# Side-chain changes in a minibinder for dTDP-4-dehydrorhamnose 3,5-epimerase

The target is dTDP-4-dehydrorhamnose 3,5-epimerase: MKFNKTNLKDLFVIQFEPFQDERGHFYRVFCKNELKEINLHGEIVQINQSKTIKKGSIRGMHFQYPPMSEIKMVKCLKGAVYDVAIDIRKGSPTLLHWYGEILSAENLKMMYIPKGFAHGFQTLEKNSELLYSHTEYYSPKHEGGIKYDDPLINIQWPLKIADISKKDKSYELLPNDFNGI

The starting minibinder is: MSILEELEEDKKEIEDDIAALKDSKEKNKDKKLGSGTENAYDAMLEFLEKELKNVEAEIKKEQ

Folding the sequences together gives this model.
């Protein structure tokens, strides 16, 4: 796998490099030895899958507060999404900056999202499916959220918004003096 | 609605998305977008144009 740096420190886009033959292709989605290149500290403790039926649907923006912060690796299994991560680390020179990437079944990309980021996406196709690998367990006590349209971040979503859950609509806007988590 | 009618509706939706994205690209050509959106318009247009071709191929199969 190939690790592409972004302008947000420790946020990577992983490009898979499949072996191809007449039967199809093969590649490793997770390899602890290869992930040493980007200093992965921790182990995968949960793997989750989602299916989102409508094109243009938004899920996010989700994070967990310390000490339950996580590294998240997001891969598209079917369809495509515009996947977005927001830097919310205290003291970061890129605080409230965001990065978006197209993740699709065909482009074989995975977003590697370090601790101290919020995550969400917009579906670009009907019936899109994502695989999530997490280095920390889901913790309702530490769950946090950022509104998808928060003006301090100003994410440029590529499509008209089809739907958003009641929970994801319910997050409060960030205070103007927000300094991280 | 028939399968062909659904596909034609999907085609129209993609064409409208392409038009809206081209308009947004032109309106924002002189603005600095957020980090990670560099070339985002071009990547999104390429994606949508591929989706359009896929839908057109499915329409041809139904004819």
């Amino acid at each position: 796998m190939k690790f592409n740096k972004t302008n947000l420190k420790d946020l990577f886009v992983i490009q898979f490099e499949p072996f191809q033959d007449e039967r199809g292709h093969f590649y490793r989605v997770f390899c602890k030895n290869e992930l040493k290149e980007i200093n992965l500290h921790g182990e995968i403790v949960q793997i989750n899958q989602s299916k989102t039926i409508k094109k243009g649907s938004i899920r996010g923006m989700h994070f967990q507060y310390p000490p339950m912060s996580e590294i998240k690796m997001v891969k598209c299994l079917k369809g495509a999404v515009y996947d977005v991560a927001i830097d919310i680390r205290k003291g970061s020179p890129t605080l409230l900056h965001w990065y978006g990437e197209i993740l699709s079944a065909e482009n074989l990309k995975m977003m590697y999202i370090p601790k101290g980021f919020a995550h969400g996406f917009q579906t670009l196709e009907k019936n899109s499916e994502l695989l999530y690998s997490h280095t920390e367990y889901y913790s309702p006590k530490h769950e946090g959220g950022i509104k998808y349209d928060d003006p301090l971040i100003n994410i440029q979503w590529p499509l008209k918004i089809a739907d958003i859950s009641k929970k994801d609509k319910s997050y409060e806007l960030l205070p103007n003096d927000f300094n991280g988590i | 609605m028939s399968i062909l009618e659904e596909l034609e509706e999907d085609k129209k939706e993609i064409e409208d998305d392409i038009a809206a994205l081209k308009d947004s690209k032109e309106k924002n050509k002189d603005k600095k977008l957020g980090s990670g959106t560099e070339n985002a318009y071009d990547a999104m247009l390429e994606f949508l144009e591929k989706e359009l071709k896929n839908v057109e191929a499915e329409i041809k199969k139904e004819q």

All structures and effects on binding described here are predicted by computation, and none has been measured.

## 1. A43S/F47G

Both changes fall in the binder's second helix, where A43 grazes target I102 and F47 rests against target A80, I102, L124 and E125. The mutant is predicted to bind worse than the starting design, which remains the incumbent. It cannot be placed reliably on the target. Glycine removes a ring from a largely nonpolar patch and tends to destabilize helices, a plausible cause, although A43S may contribute.

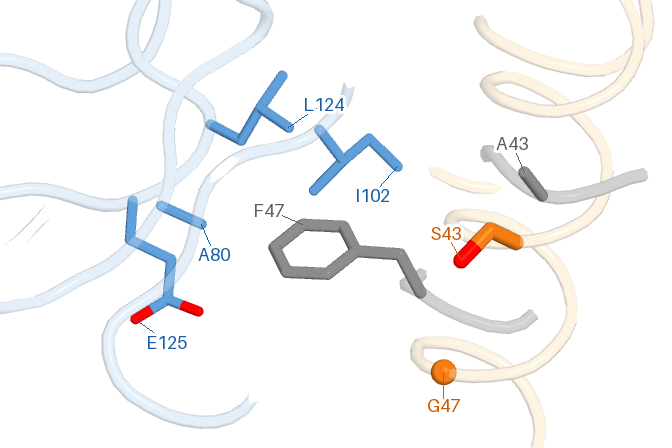
F47G and A43S near target A80, I102, L124 and E125, with old side chains gray, new ones orange and target residues blue. Each close-up shows one of several predicted models, with close polar atoms joined by dashes; the text counts only contacts that most of the models share.

## 2. G36Y/F47D

G36, in the binder's loop, lightly touches target N7, W98, Y99 and G100. It becomes tyrosine while the ring of binder F47 gives way to aspartate. The calculation disfavors the pair and yields no trustworthy bound structure. A carboxylate probably suits neither the nonpolar patch nor nearby target E125, and tyrosine might also crowd the loop.

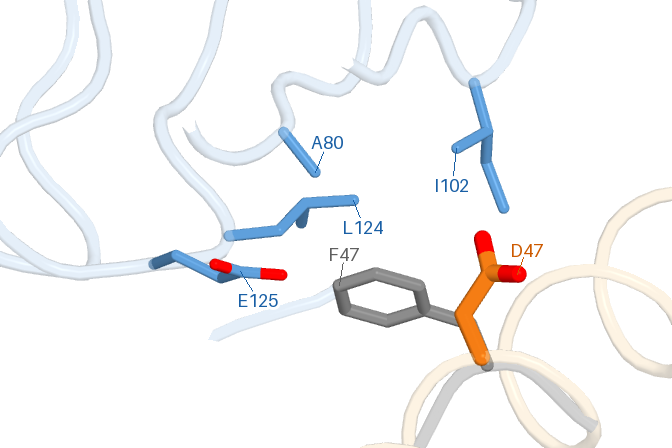
F47D, overlaid on the earlier design's pose, with target A80, I102, L124 and E125.

## 3. D17E/F47I

In the binder's first helix, D17 forms a salt bridge with target K55 and leans on target L159. It is lengthened to glutamate, and binder F47, on the nonpolar patch, becomes isoleucine. Together these changes are expected to reduce affinity. The new contacts are uncertain. Charge and hydrophobicity are preserved, so shape probably matters at one or both sites.

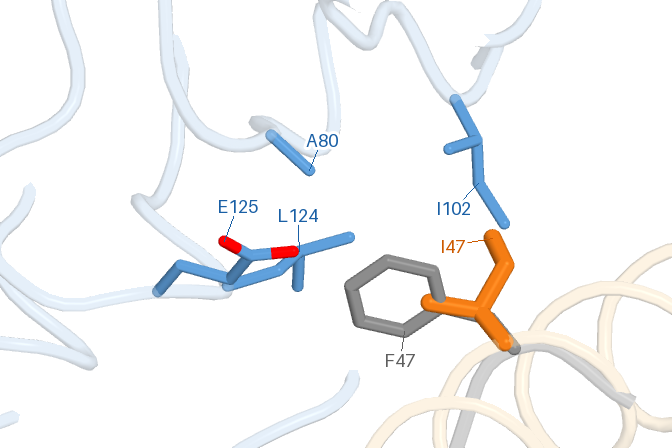
F47I, superimposed on the earlier design's pose, beside target A80, I102, L124 and E125.

## 4. E13T

Binder E13, in the first helix, makes only glancing contact with target K55. Threonine here is predicted to be deleterious, and no dependable pose emerges. So faint a contact hardly explains this, though weaker attraction to the lysine or threonine's poor helix propensity could play a part.

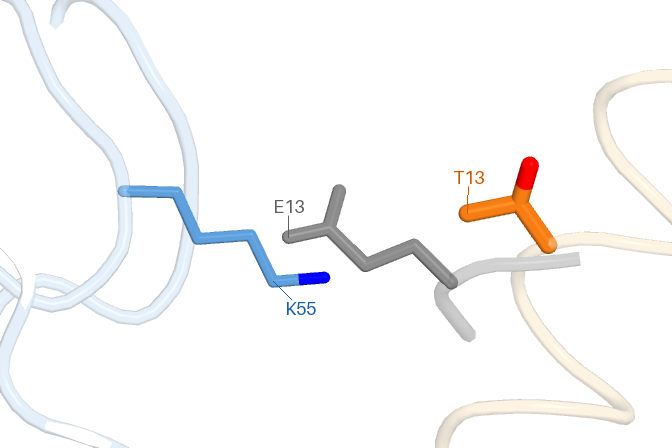
E13T beside target K55.

## 5. F47Y/K50R

Binder F47 gains a hydroxyl on its packing ring, and K50, a helical turn away and salt-bridged to target E106, becomes arginine. The combination is predicted to be neutral and is not kept. Y47 still covers target A80, I102 and L124 and hydrogen-bonds to E125, while R50 finds no lasting partner. Binder Y41 also gains a hydrogen bond to target Q156. Another aromatic ring seems acceptable, although gains and losses may be cancelling.

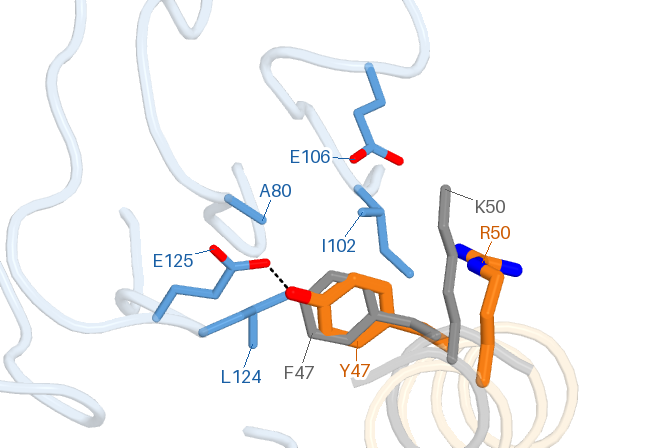
F47Y and K50R with target A80, I102, E106, L124 and E125.

## 6. N54K

N54, farther along the binder's second helix, has no persistent contact with the target. With lysine there, predicted binding is about the same, so the incumbent stands. K54 forms a salt bridge with target E106, and binder L33 and A40 settle against target Q156 and Y82, respectively. An exposed ion pair may barely repay the cost of displacing water.

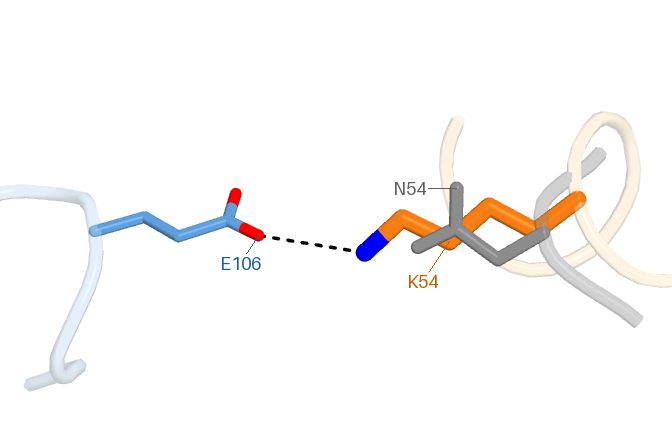
N54K beside target E106.

## 7. T37N/E51R

T37 in the binder's loop lies against target W98. E51 in its second helix presses on target E125, bringing like charges together. This mutant is predicted to bind far better and becomes the incumbent.

N37 contacts target Y99 and hydrogen-bonds to target E101 and the backbone of G100, although binder S35 loses its bond to the backbone of target W98. R51 only brushes target E125. Relief of charge repulsion and new hydrogen bonds along the target strand are both reasonable explanations, but their shares cannot be separated.

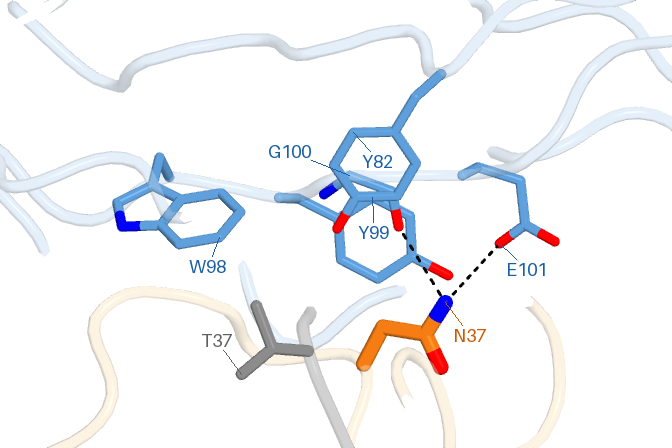
T37N among target Y82, W98, Y99, G100 and E101.

## 8. N37M/F47M

Methionine replaces both binder N37, which engages target Y99, G100 and E101, and binder F47, which covers the patch around target I102. By the score, the result is far inferior to the incumbent, with no convincing placement on the target. Methionine supplies neither an amide's hydrogen bonds nor a ring's flat face, and either loss could be responsible.

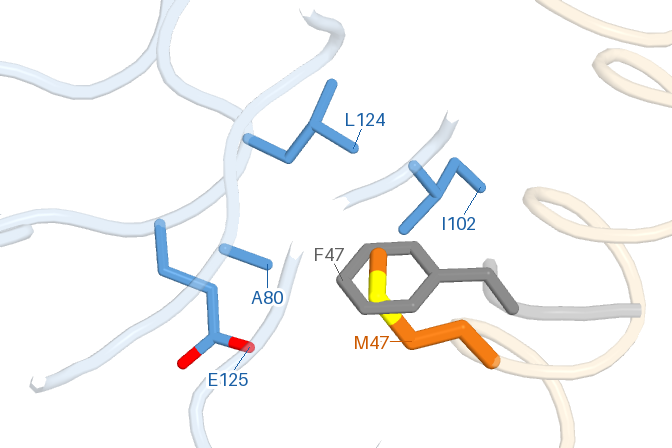
F47M with target A80, I102, L124 and E125.

## 9. D10Q

In the incumbent, first-helix residue D10 only just reaches target K126. Glutamine is expected to leave affinity essentially unchanged and is not adopted. Q10 has no stable target contact, and binder L48 loses its packing against target L159. Neither interaction appears essential in this setting.

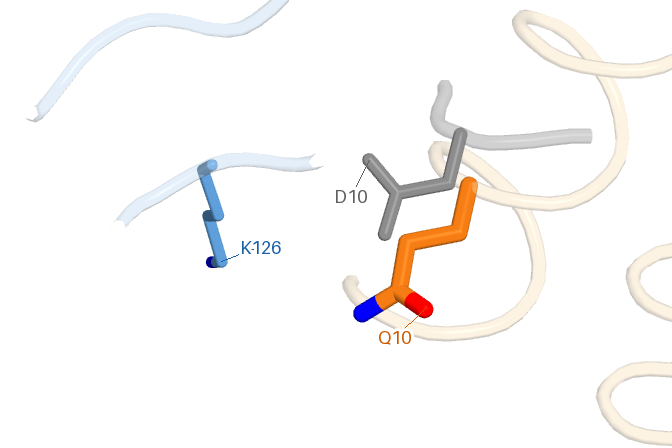
D10Q near target K126.

## 10. S24E

Binder S24, later in the first helix, sits at the fringe of target Q156. The change to glutamate is disfavored by the calculation. E24 touches that glutamine just as lightly, and binder L48 again parts from target L159. Since the same loss accompanies the neutral D10Q, the contacts offer no clear explanation.

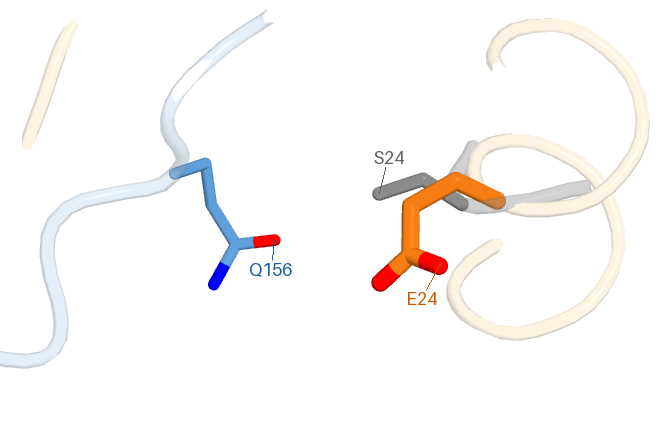
S24E beside target Q156.

## 11. M44I

From the binder's second helix, M44 nestles among target Y82, I102, L124 and P158. The isoleucine mutant is predicted to bind about as well, and methionine stays. I44 keeps these partners except L124, while binder S35 gains contact with target H97. This hydrophobic site apparently tolerates a shorter, branched side chain.

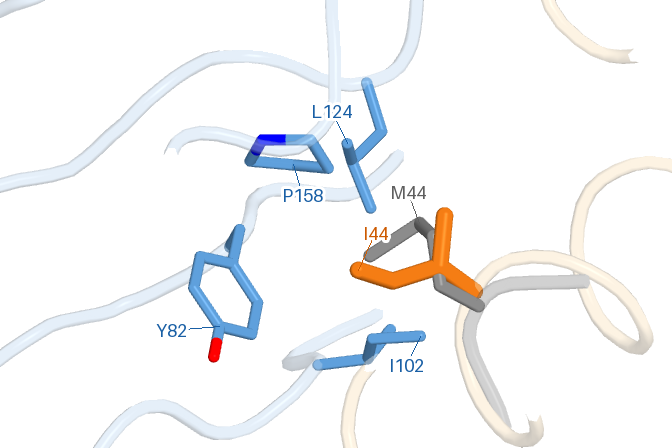
M44I among target Y82, I102, L124 and P158.

## 12. E13Q/L21V

E13 and L21, both in the binder's first helix, skim target K55 and P158, respectively. Replacing them with glutamine and valine is expected to reduce affinity. Both light contacts persist, while binder L48 comes away from target L159. The lost negative charge or valine's weaker support of the helix may matter, but the contacts do not settle the cause.

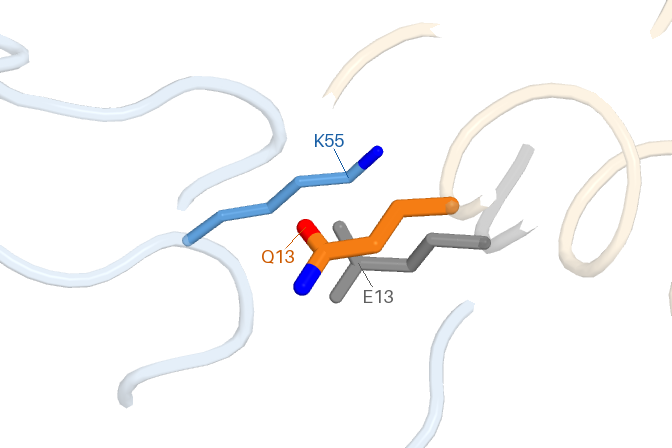
E13Q next to target K55.

## 13. E13R/G34L

Binder E13, at the edge of target K55, reverses its charge, while loop residue G34, in slight contact with target H97 and W98, becomes leucine. The mutant is inferior by the score. L34 lies against target H97 and makes a backbone-to-backbone hydrogen bond with W98, but R13 sits close to the positive target K126. Repulsion may outweigh the added contacts, or the loop may need glycine's flexibility. The result fits a preference for negative charge at binder position 13.

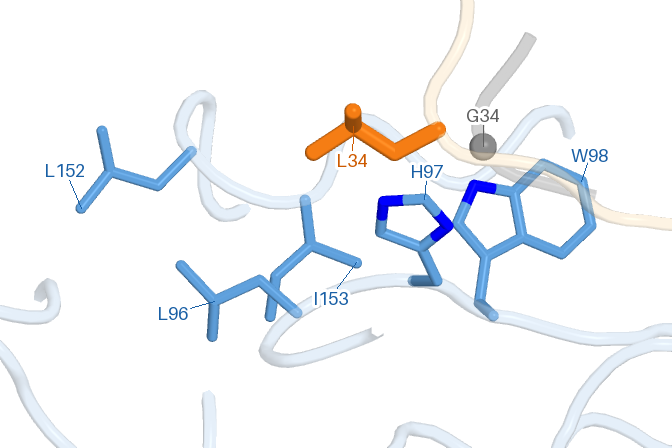
G34L with target L96, H97, W98, L152 and I153.

## 14. F47M

Here methionine replaces only binder F47, the ring against target A80, I102, L124 and E125. The change is predicted to be strongly deleterious, and the bound arrangement cannot be assigned with confidence. F47M is thus enough to account for the outcome of mutant 8, leaving the effect of N37M unknown. A broad, rigid ring probably covers this patch in a way that a flexible hydrophobic chain cannot, consistent with the tolerance of tyrosine in mutant 5.

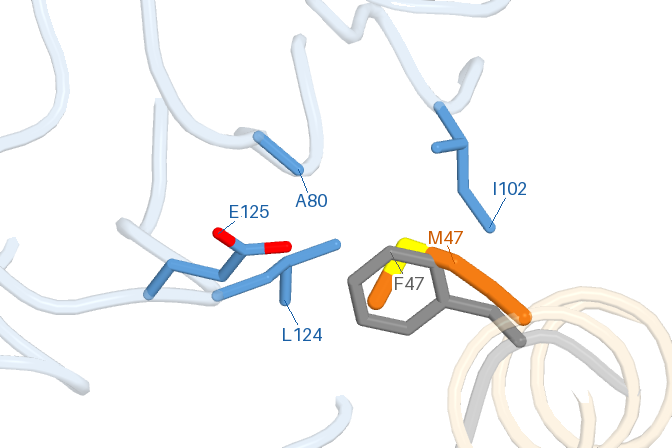
F47M facing target A80, I102, L124 and E125.

## 15. A40Y

A40, near the start of the binder's second helix, scarcely reaches target Y82. Tyrosine is expected to enhance affinity, and this mutant becomes the incumbent. Y40 fits against target Y82, Q156 and P158 and hydrogen-bonds to the Q156 backbone. Binder S35 gains contact with target H97 and a bond to the W98 backbone, while binder L48 leaves target L159. The ring likely fills space that alanine leaves empty, with its hydroxyl well suited to a polar backbone partner.

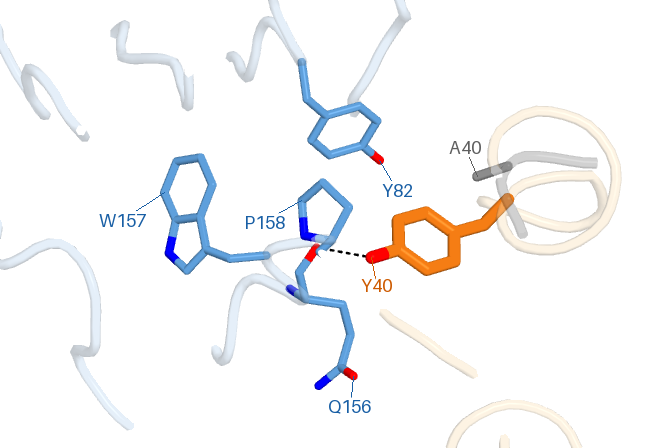
A40Y among target Y82, Q156, W157 and P158.

## 16. S35P

Proline replaces binder loop residue S35, which touches target H97 and hydrogen-bonds to the backbone of target W98. The calculation favors the change, and it is carried forward. P35 rests on target N7 and hydrogen-bonds to it through the binder backbone, while binder N37 picks up bonds to the backbone of target W98 and G100. Proline restricts backbone rotation and may hold the loop in a shape that matches the target strand.

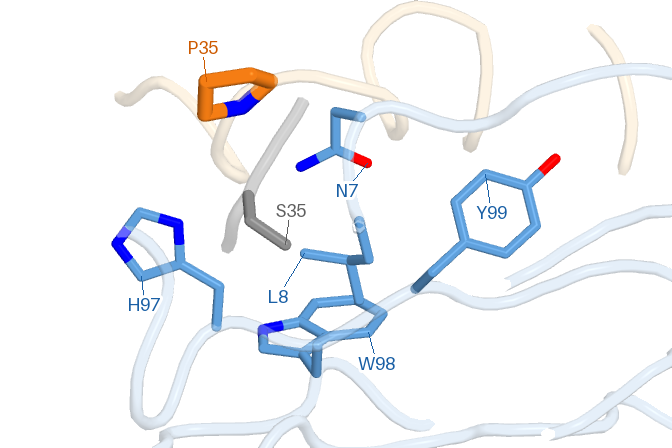
S35P with target N7, L8, H97, W98 and Y99.

## The resulting design and the target's preferences

The best design overall carries S35P/T37N/A40Y/E51R. It is predicted to bind far better than the start, and its interface is modelled with confidence.

Its sequence is: MSILEELEEDKKEIEDDIAALKDSKEKNKDKKLGPGNENYYDAMLEFLEKRLKNVEAEIKKEQ

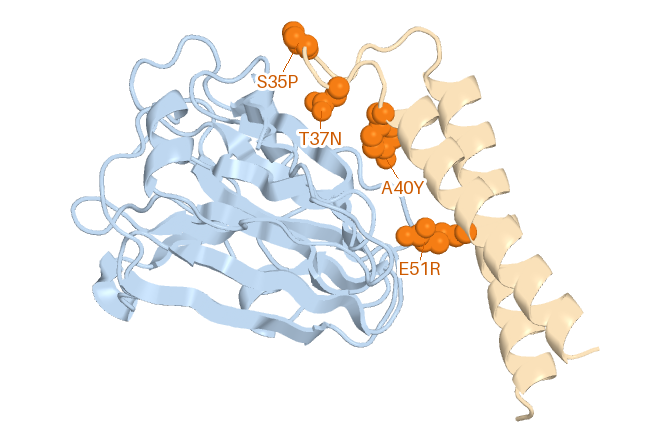
The whole final complex, with the target pale blue, the binder pale orange and the side chains of S35P/T37N/A40Y/E51R as orange spheres.

The predictions favor a row of large, mostly nonpolar side chains on the binder's second helix. Position 47 calls for an aromatic ring over target A80, I102 and L124. Position 44 accepts methionine or isoleucine against target Y82, I102 and P158. At position 40, tyrosine is preferred to alanine, combining packing with a hydrogen bond to the backbone of target Q156.

In the binder's loop, the favored arrangement has proline at 35 against target N7 and asparagine at 37 bonding to the backbone of target W98 and G100. Support for that asparagine is shared with arginine at 51, which forms salt bridges with target E106 and E125 in the final model. The first helix offers complementary negative charge: binder D17 pairs with target K55, E13 is best retained, and D10 pairs with target K126 but appears replaceable.

The calculations argue against nonaromatic residues at binder position 47, removal of the acid at 13 and glutamate at 24. More tentatively, they discourage placing an acid beside target E125 or a base beside target K126. An added salt bridge, as at binder position 54, does not by itself ensure better predicted binding.